Target, a bacterial UPF0033 domain-containing protein: MSDIKTVDARGLSCPEPALRAKRAMRDLGSGRIEVIIDNGTARDNVERVARLGGWSVDARELEGEEVWLLLEKS

Starting binder, a nanobody (VHH): EVQLVESGGGLVQPGGSLRLSCAASGFTFSEFAMSWVRQAPGKGLEWVATIFLNGLIEDYVDSVKGRFTISRDNAKKSLYLQMNSLRAEDTAVYYCAKEKSGSTRPSFDYRGQGTLVTVSS

Predicted starting complex, target first:
């Protein structure tokens, strides 16, 4: 059974997007997390903390300079 | 077998509204981003909108922002498009589309037969 969680971090200043993503990864442990962010610094930070935690990261650029990230860990 | 069945199209005057529906079966609906794409007479396919897995994140082509709303009901395996303030250029066959797994750009492996929307005075 797959678990999925959504973290909406648009409009949040550093370091809040990465902290929220890190908390979601800790709380879920494994599974799938969607993260939506709206700036490149947030994207870089979320990707970095996810990979350090053993989560793979896939990214998709959306309209309006938003980025959707999919974090996965089996 | 993957099946996608669109409905809700019709003839409407400019400024009017329509709500499209798509019934999905043959795959785990909640695991895939879902999209509406459209094809105007004599034209290629145009991406309209995408909704992501939990239904909380949406993306729209600029020409429909503020007028169209994509939504999904994962329990009913259904995708919707609420179209308001319709214009003549919105005339097209509208298709429900399943996105390919793991794709980083709009890319579709299945679509339905479509539902026709005609916007004319």
């Amino acid at each position: 059974m797959s678990d999925i969680k959504t973290v909406d971090a648009r409009g949040l200043s550093c370091p809040e997007p990465a902290l929220r993503a890190k908390r979601a990864m800790r709380d879920l442990g494994s599974g799938r997390i969607e993260v939506i962010i709206d700036n490149g610094t947030a994207r870089d930070n979320v990707e970095r903390v996810a990979r350090l935690g053993g989560w793979s990261v896939d990214a998709r650029e959306l309209e309006g300079e938003e980025v959707w990230l999919l974090l996965e860990k089996s | 077998e993957v099946q996608l069945v669109e409905s809700g199209g019709g003839l409407v005057q400019p400024g009017g509204s329509l709500r499209l529906s798509c019934a999905a079966s043959g795959f785990t609906f909640s695991e895939f981003a879902m999209s509406w794409v459209r094809q105007a007479p004599g034209k290629g396919l145009e991406w309209v909108a995408t909704i992501f897995l939990n239904g909380l994140i949406e993306d729209y082509v600029d020409s429909v922002k503020g007028r169209f709303t994509i939504s999904r009901d994962n329990a009913k395996k259904s995708l919707y498009l609420q179209m308001n303030s319709l214009r003549a250029e919105d005339t097209a066959v509208y298709y429900c589309a399943k996105e390919k797994s793991g794709s980083t750009r709009p890319s579709f492996d299945y679509r339905g037969q479509g539902t026709l929307v005609t916007v004319s005075s």

The site lies mainly on the target's strands, where hydrophobic Ile4, Ile36, Leu62, Trp68 and Leu70 sit among polar Thr6, Arg32, Glu34, Asp58, Arg60 and Glu63. The starting nanobody meets it mostly through CDR2. Numbering is sequential along each chain and follows no antibody scheme. All structures and binding outcomes here are computed predictions, and none comes from an assay. Each step mutates the incumbent, the best design so far.

## Step 1: Leu53Asp and Gly102Lys

In CDR2, Leu53 rests against target Ile4 and Trp68, with a backbone hydrogen bond to target Glu34. In CDR3, Gly102 grazes target Asp58. Relative to the incumbent, Leu53Asp with Gly102Lys is predicted to bind far worse. The variant cannot be placed reliably on the target. A charge among hydrophobic side chains is a plausible cause, but this step does not separate the mutations.

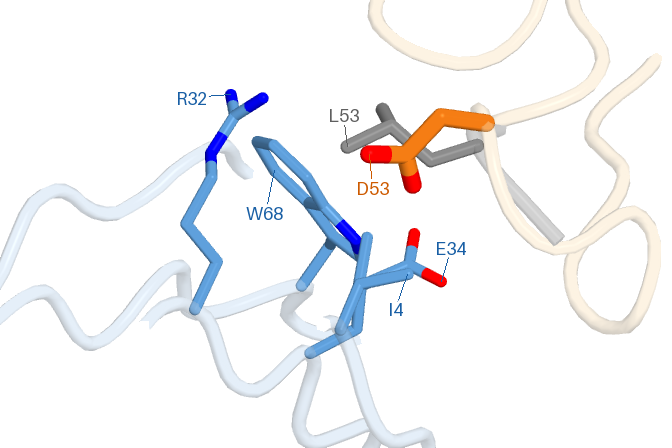
Leu53Asp laid onto the earlier pose near target Ile4, Glu34 and Trp68, with the old side chain gray, the new one orange and target residues blue. Only one of the repeated predictions is pictured each time, with dashes for its possible hydrogen bonds; some don't hold up in repeat predictions, and the text doesn't count them.

## Step 2: Asn54Gln

Asn54 in CDR2 touches target Ile4 and hydrogen-bonds to target Thr6 and, through its backbone, Glu34. The modeled complex suggests that Asn54Gln greatly tightens binding, and the variant becomes the incumbent. Gln54 keeps the Ile4 and Glu34 contacts and trades the Thr6 bond for one to the Ile4 backbone. Its extra methylene probably lets the amide reach that strand's main chain.

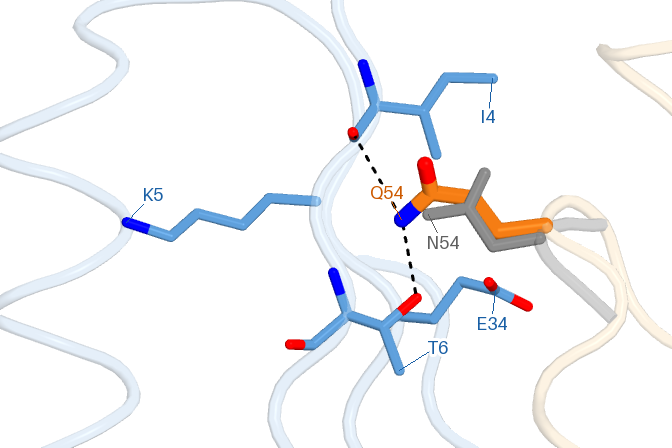
Asn54Gln with target Ile4, Lys5, Thr6 and Glu34.

## Step 3: Ser103Arg

Ser103 in CDR3 only brushes target Ala59 and Arg60. The sequence containing Ser103Arg is predicted to bind about as tightly, so the incumbent stays. Arg103 lies against target Asp58 and forms a salt bridge with it. The cost of desolvating the charges and ordering a long side chain may cancel the gain.

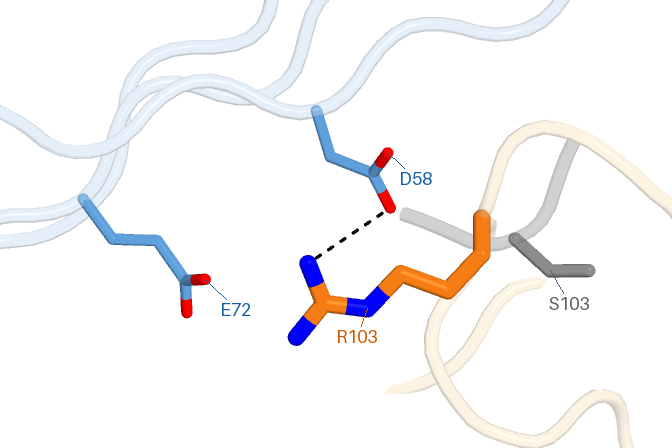
Ser103Arg with target Asp58 and Glu72.

## Step 4: Phe52Leu

Phe52 in CDR2 sits against target Arg60, Leu62 and Trp68. Our model estimates that Phe52Leu sharply diminishes binding. No dependable complex emerges. Leucine is hydrophobic too, but probably cannot replace the broad, flat ring beside the target's arginine and tryptophan.

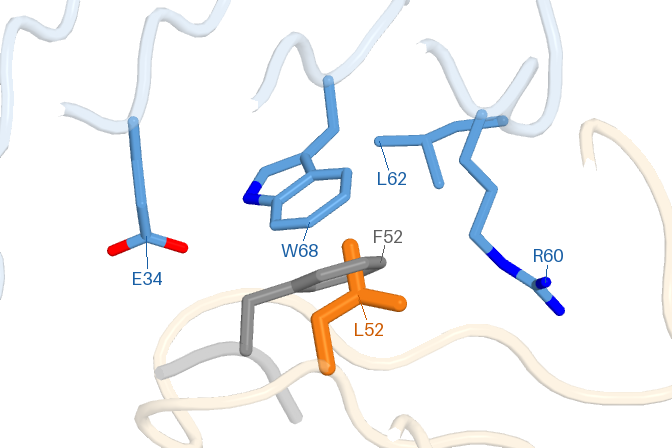
Phe52Leu with target Arg60, Leu62 and Trp68.

## Step 5: Phe52Ile

Here a β-branched side chain replaces the same ring at target Arg60, Leu62 and Trp68. With Phe52Ile, the complex is expected to form much less readily. The binder's placement is again uncertain, and the result suggests that hydrophobicity alone is not enough here.

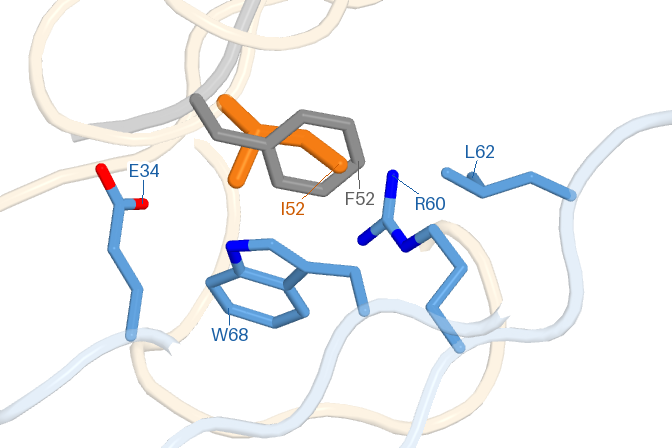
Phe52Ile with target Arg60, Leu62 and Trp68.

## Step 6: Phe52Tyr

This mutation adds a hydroxyl to the ring that meets target Arg60, Leu62 and Trp68. Relative to the incumbent, Phe52Tyr is predicted to bind worse. Tyr52 keeps those contacts and hydrogen-bonds to Arg60, which also gains a bond to the backbone of binder Ser103 but loses one to binder Thr50. The hydroxyl may disturb the fit around the arginine.

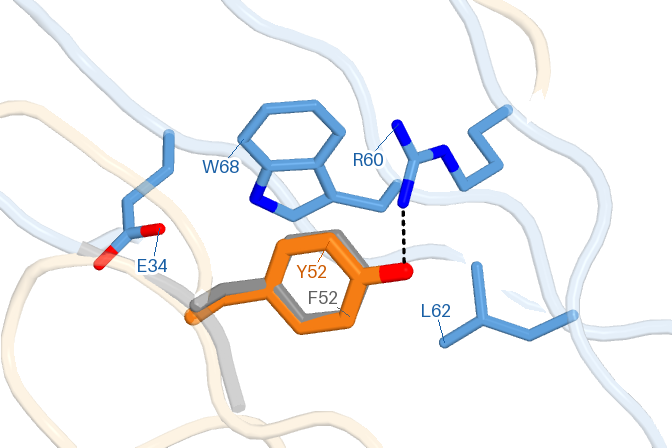
Phe52Tyr with target Arg60, Leu62 and Trp68.

## Step 7: Ile57Phe

Ile57 in CDR2 contacts target Thr6, Glu34, Ile36 and Trp68. The modeled complex suggests that Ile57Phe loosens binding. Phe57 leaves target Glu34 and reaches Asp8, while the backbone of binder Glu31 gains a hydrogen bond to target Arg32. The larger ring may fit this surface less closely, though the contacts give no clear explanation.

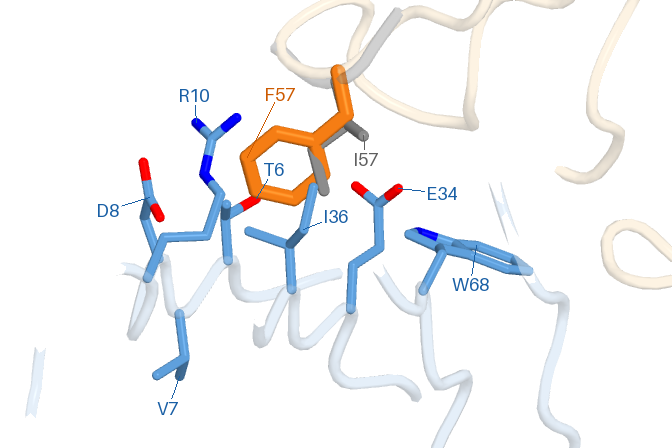
Ile57Phe with target Thr6, Asp8, Glu34, Ile36 and Trp68.

## Step 8: Ser30Arg

Ser30 in CDR1 makes only glancing contact with target Ile4. The sequence containing Ser30Arg is predicted to bind more tightly, and Arg30 joins Gln54 in the incumbent. The arginine hydrogen-bonds to the backbone of target Ser2. Its length probably extends the interface to the target's N-terminal loop.

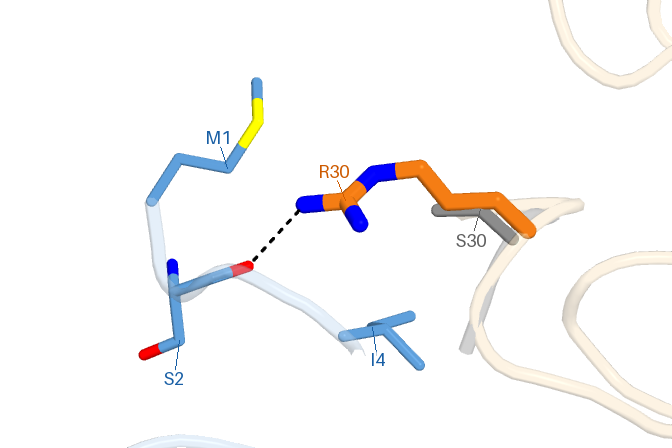
Ser30Arg with target Met1, Ser2 and Ile4.

## Step 9: Leu53Asp

Binder Leu53, now touching target Ile4, Glu34 and Trp68, is mutated on its own. Our model estimates that Leu53Asp severely diminishes binding. The variant has no reliable docked position, so aspartate is damaging even without Gly102Lys. It probably gives up hydrophobic contact while bringing a negative charge close to target Glu34.

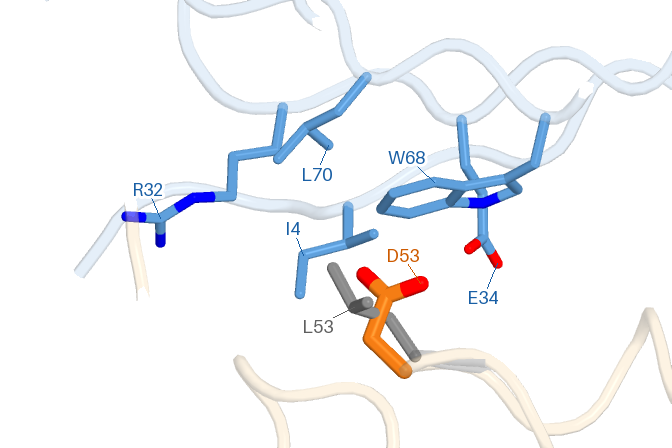
Leu53Asp laid onto the earlier pose near target Ile4, Glu34, Trp68 and Leu70.

## Step 10: Asp59Gly

Asp59 in CDR2 lies against target Leu62 and Glu63 and hydrogen-bonds to the Glu63 backbone. With Asp59Gly, the complex is expected to form far less readily. Gly59 makes no lasting contact with the target, and new packing between binder Thr50 and target Arg60 does not compensate. The aspartate likely anchors this edge of the interface, and glycine may also loosen the binder's backbone.

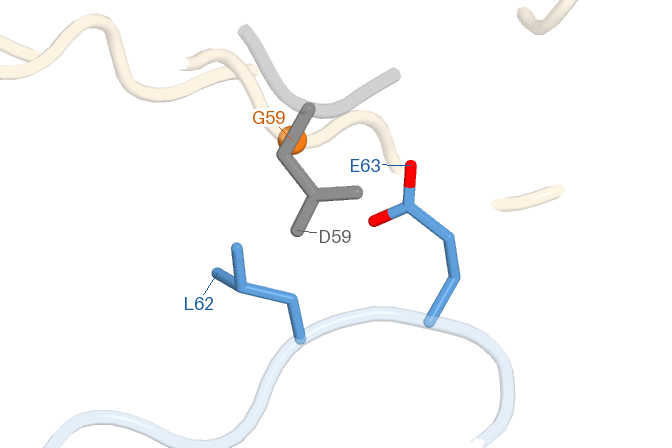
Asp59Gly with target Leu62 and Glu63.

## Step 11: Ala33Pro and Ser101Leu

Ala33 in CDR1 has no consistent target contact, and Ser101 in CDR3 just skims target Leu70 and Glu72. Relative to the incumbent, Ala33Pro with Ser101Leu is predicted to bind far better, and both are carried forward. Pro33 meets target Trp68, and Leu101 covers target Trp68 and Leu70, while binder Ile57 loses its Trp68 contact. Target Arg60 gains packing from binder Thr50 and a salt bridge from binder Asp59, which also comes near the like charge of target Glu63. Fuller burial of the hydrophobic patch is the likely reason, though neither mutation can be credited alone.

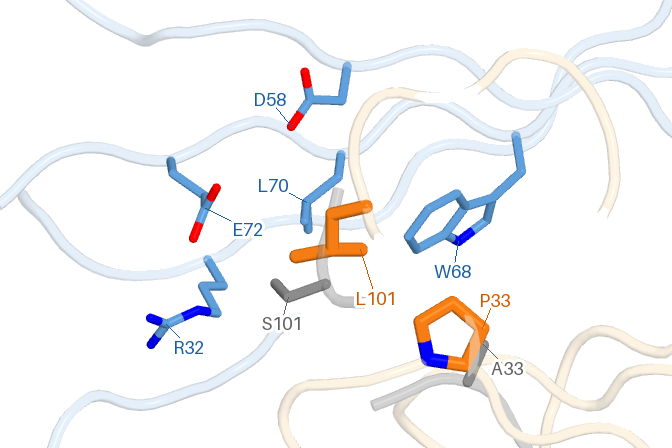
Ala33Pro and Ser101Leu with target Arg32, Trp68, Leu70 and Glu72.

## Step 12: Phe52Ile

In the new incumbent, Phe52 still contacts target Arg60, Leu62 and Trp68. The modeling suggests that Phe52Ile greatly loosens binding. As before, no trustworthy complex results. The added contacts around target Trp68 apparently cannot stand in for the ring.

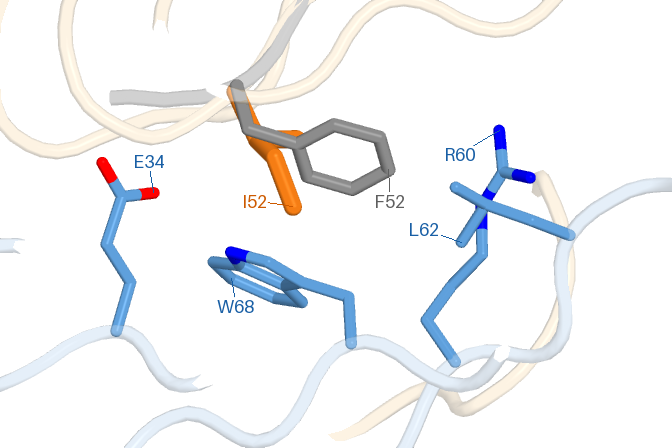
Phe52Ile laid onto the earlier pose near target Arg60, Leu62 and Trp68.

## Step 13: Leu53Tyr

Binder Leu53 touches target Ile4 and Trp68, and its backbone bonds to target Glu34. The sequence containing Leu53Tyr is predicted to bind much more loosely. Tyr53 spreads over target Ile4, Glu34, Trp68 and Leu70 but loses the backbone bond. Binder Arg30, Pro33 and Thr50 lose their packing with target Ile4, Trp68 and Arg60, respectively. The ring is probably too bulky to let its neighbors seat properly.

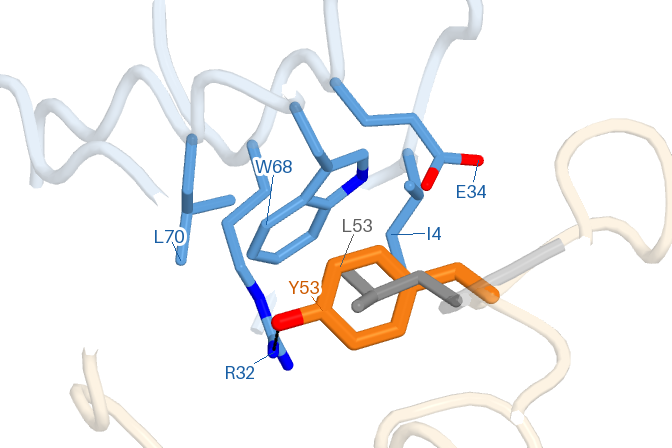
Leu53Tyr with target Ile4, Glu34, Trp68 and Leu70.

## Step 14: Phe52Tyr

The ring facing target Arg60, Leu62 and Trp68 again receives a hydroxyl, now with binder Pro33 and Leu101 present. Our model estimates that Phe52Tyr strongly diminishes binding. Tyr52 keeps the ring's contacts. Target Arg60 gains a bond to the backbone of binder Lys100, but loses its hydrogen bond and packing with binder Thr50 and its salt bridge with binder Asp59. Both tyrosine variants suggest that the hydroxyl is poorly accommodated near Arg60.

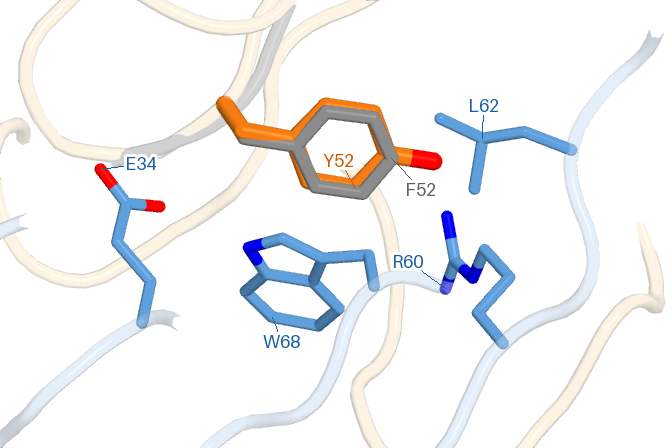
Phe52Tyr with target Glu34, Arg60, Leu62 and Trp68.

## Step 15: Glu31His and Thr50Val

Glu31 in CDR1 forms a salt bridge with target Arg32, and Thr50 in CDR2 touches and hydrogen-bonds to target Arg60. With Glu31His and Thr50Val, the complex is expected to form about as readily, and the incumbent stays. His31 touches and hydrogen-bonds to target Arg32, while Val50 keeps only the packing. Binder Arg30 gains a salt bridge to target Asp3 as binder Asp59 loses its own to Arg60. Binder Trp47 and Ile57 leave target Glu63 and Glu34, respectively. Gains may offset losses, or these contacts may matter little.

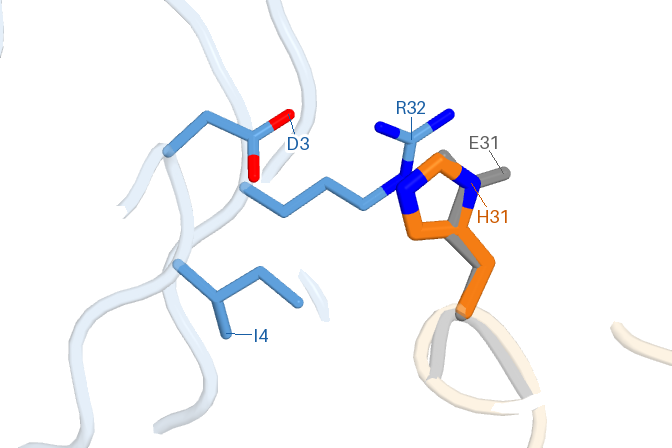
Glu31His with target Asp3, Ile4 and Arg32.

## Step 16: Gly102Ala and Pro106Ser

In CDR3, Gly102 lightly touches target Asp58, and Pro106 leans on target Arg60. Relative to the incumbent, Gly102Ala with Pro106Ser is expected to bind worse. The Ala102 backbone hydrogen-bonds to target Arg60, but Ser106 holds no stable contact. Binder Thr50 loses its bond to Arg60, binder Arg30 leaves target Ile4, and binder Ile57 replaces Pro33 against target Trp68. Changing a glycine and a proline may reshape the loop, and either mutation could be responsible.

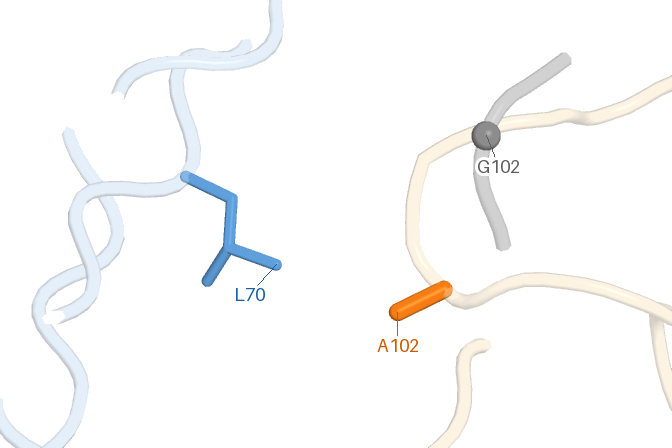
Gly102Ala near target Leu70, with the old binder laid onto the new pose.

## The resulting design

The best design carries Ser30Arg, Ala33Pro, Asn54Gln and Ser101Leu, and is predicted to bind far better than the start.

Its sequence: EVQLVESGGGLVQPGGSLRLSCAASGFTFREFPMSWVRQAPGKGLEWVATIFLQGLIEDYVDSVKGRFTISRDNAKKSLYLQMNSLRAEDTAVYYCAKEKLGSTRPSFDYRGQGTLVTVSS

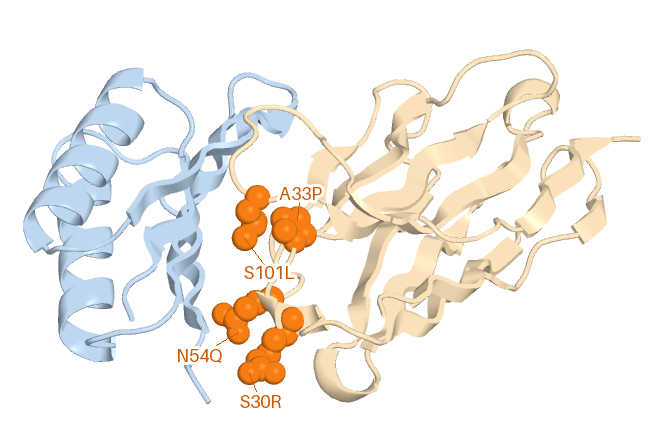
The whole final complex, with the target pale blue, the binder pale orange and the side chains that differ from the start as orange spheres.

The predictions favor an interface built on binder CDR2. Position 52 needs phenylalanine's plain ring against target Arg60, Leu62 and Trp68, and position 53 suits a medium-sized hydrophobic leucine beside target Ile4 and Trp68. Binder Gln54 and Asp59 supply hydrogen bonds to the target backbone at Ile4 and Glu63, and isoleucine is preferred to phenylalanine at binder position 57.

Around this core, they favor binder Pro33 and Leu101 together over the target's Trp68 and Leu70 patch, and a long arginine at binder position 30 near the target's N-terminus. Target Arg60 is held by binder Thr50 and Pro106 and by salt bridges from binder Asp59 and Glu99, although the Thr50 hydroxyl appears dispensable alongside Glu31His.

In the binder, the predictions argue against leucine, isoleucine or tyrosine at 52, aspartate or tyrosine at 53, glycine at 59, and the pairing of Gly102Ala with Pro106Ser. An extra salt bridge at the rim, as with Ser103Arg, brings no predicted gain.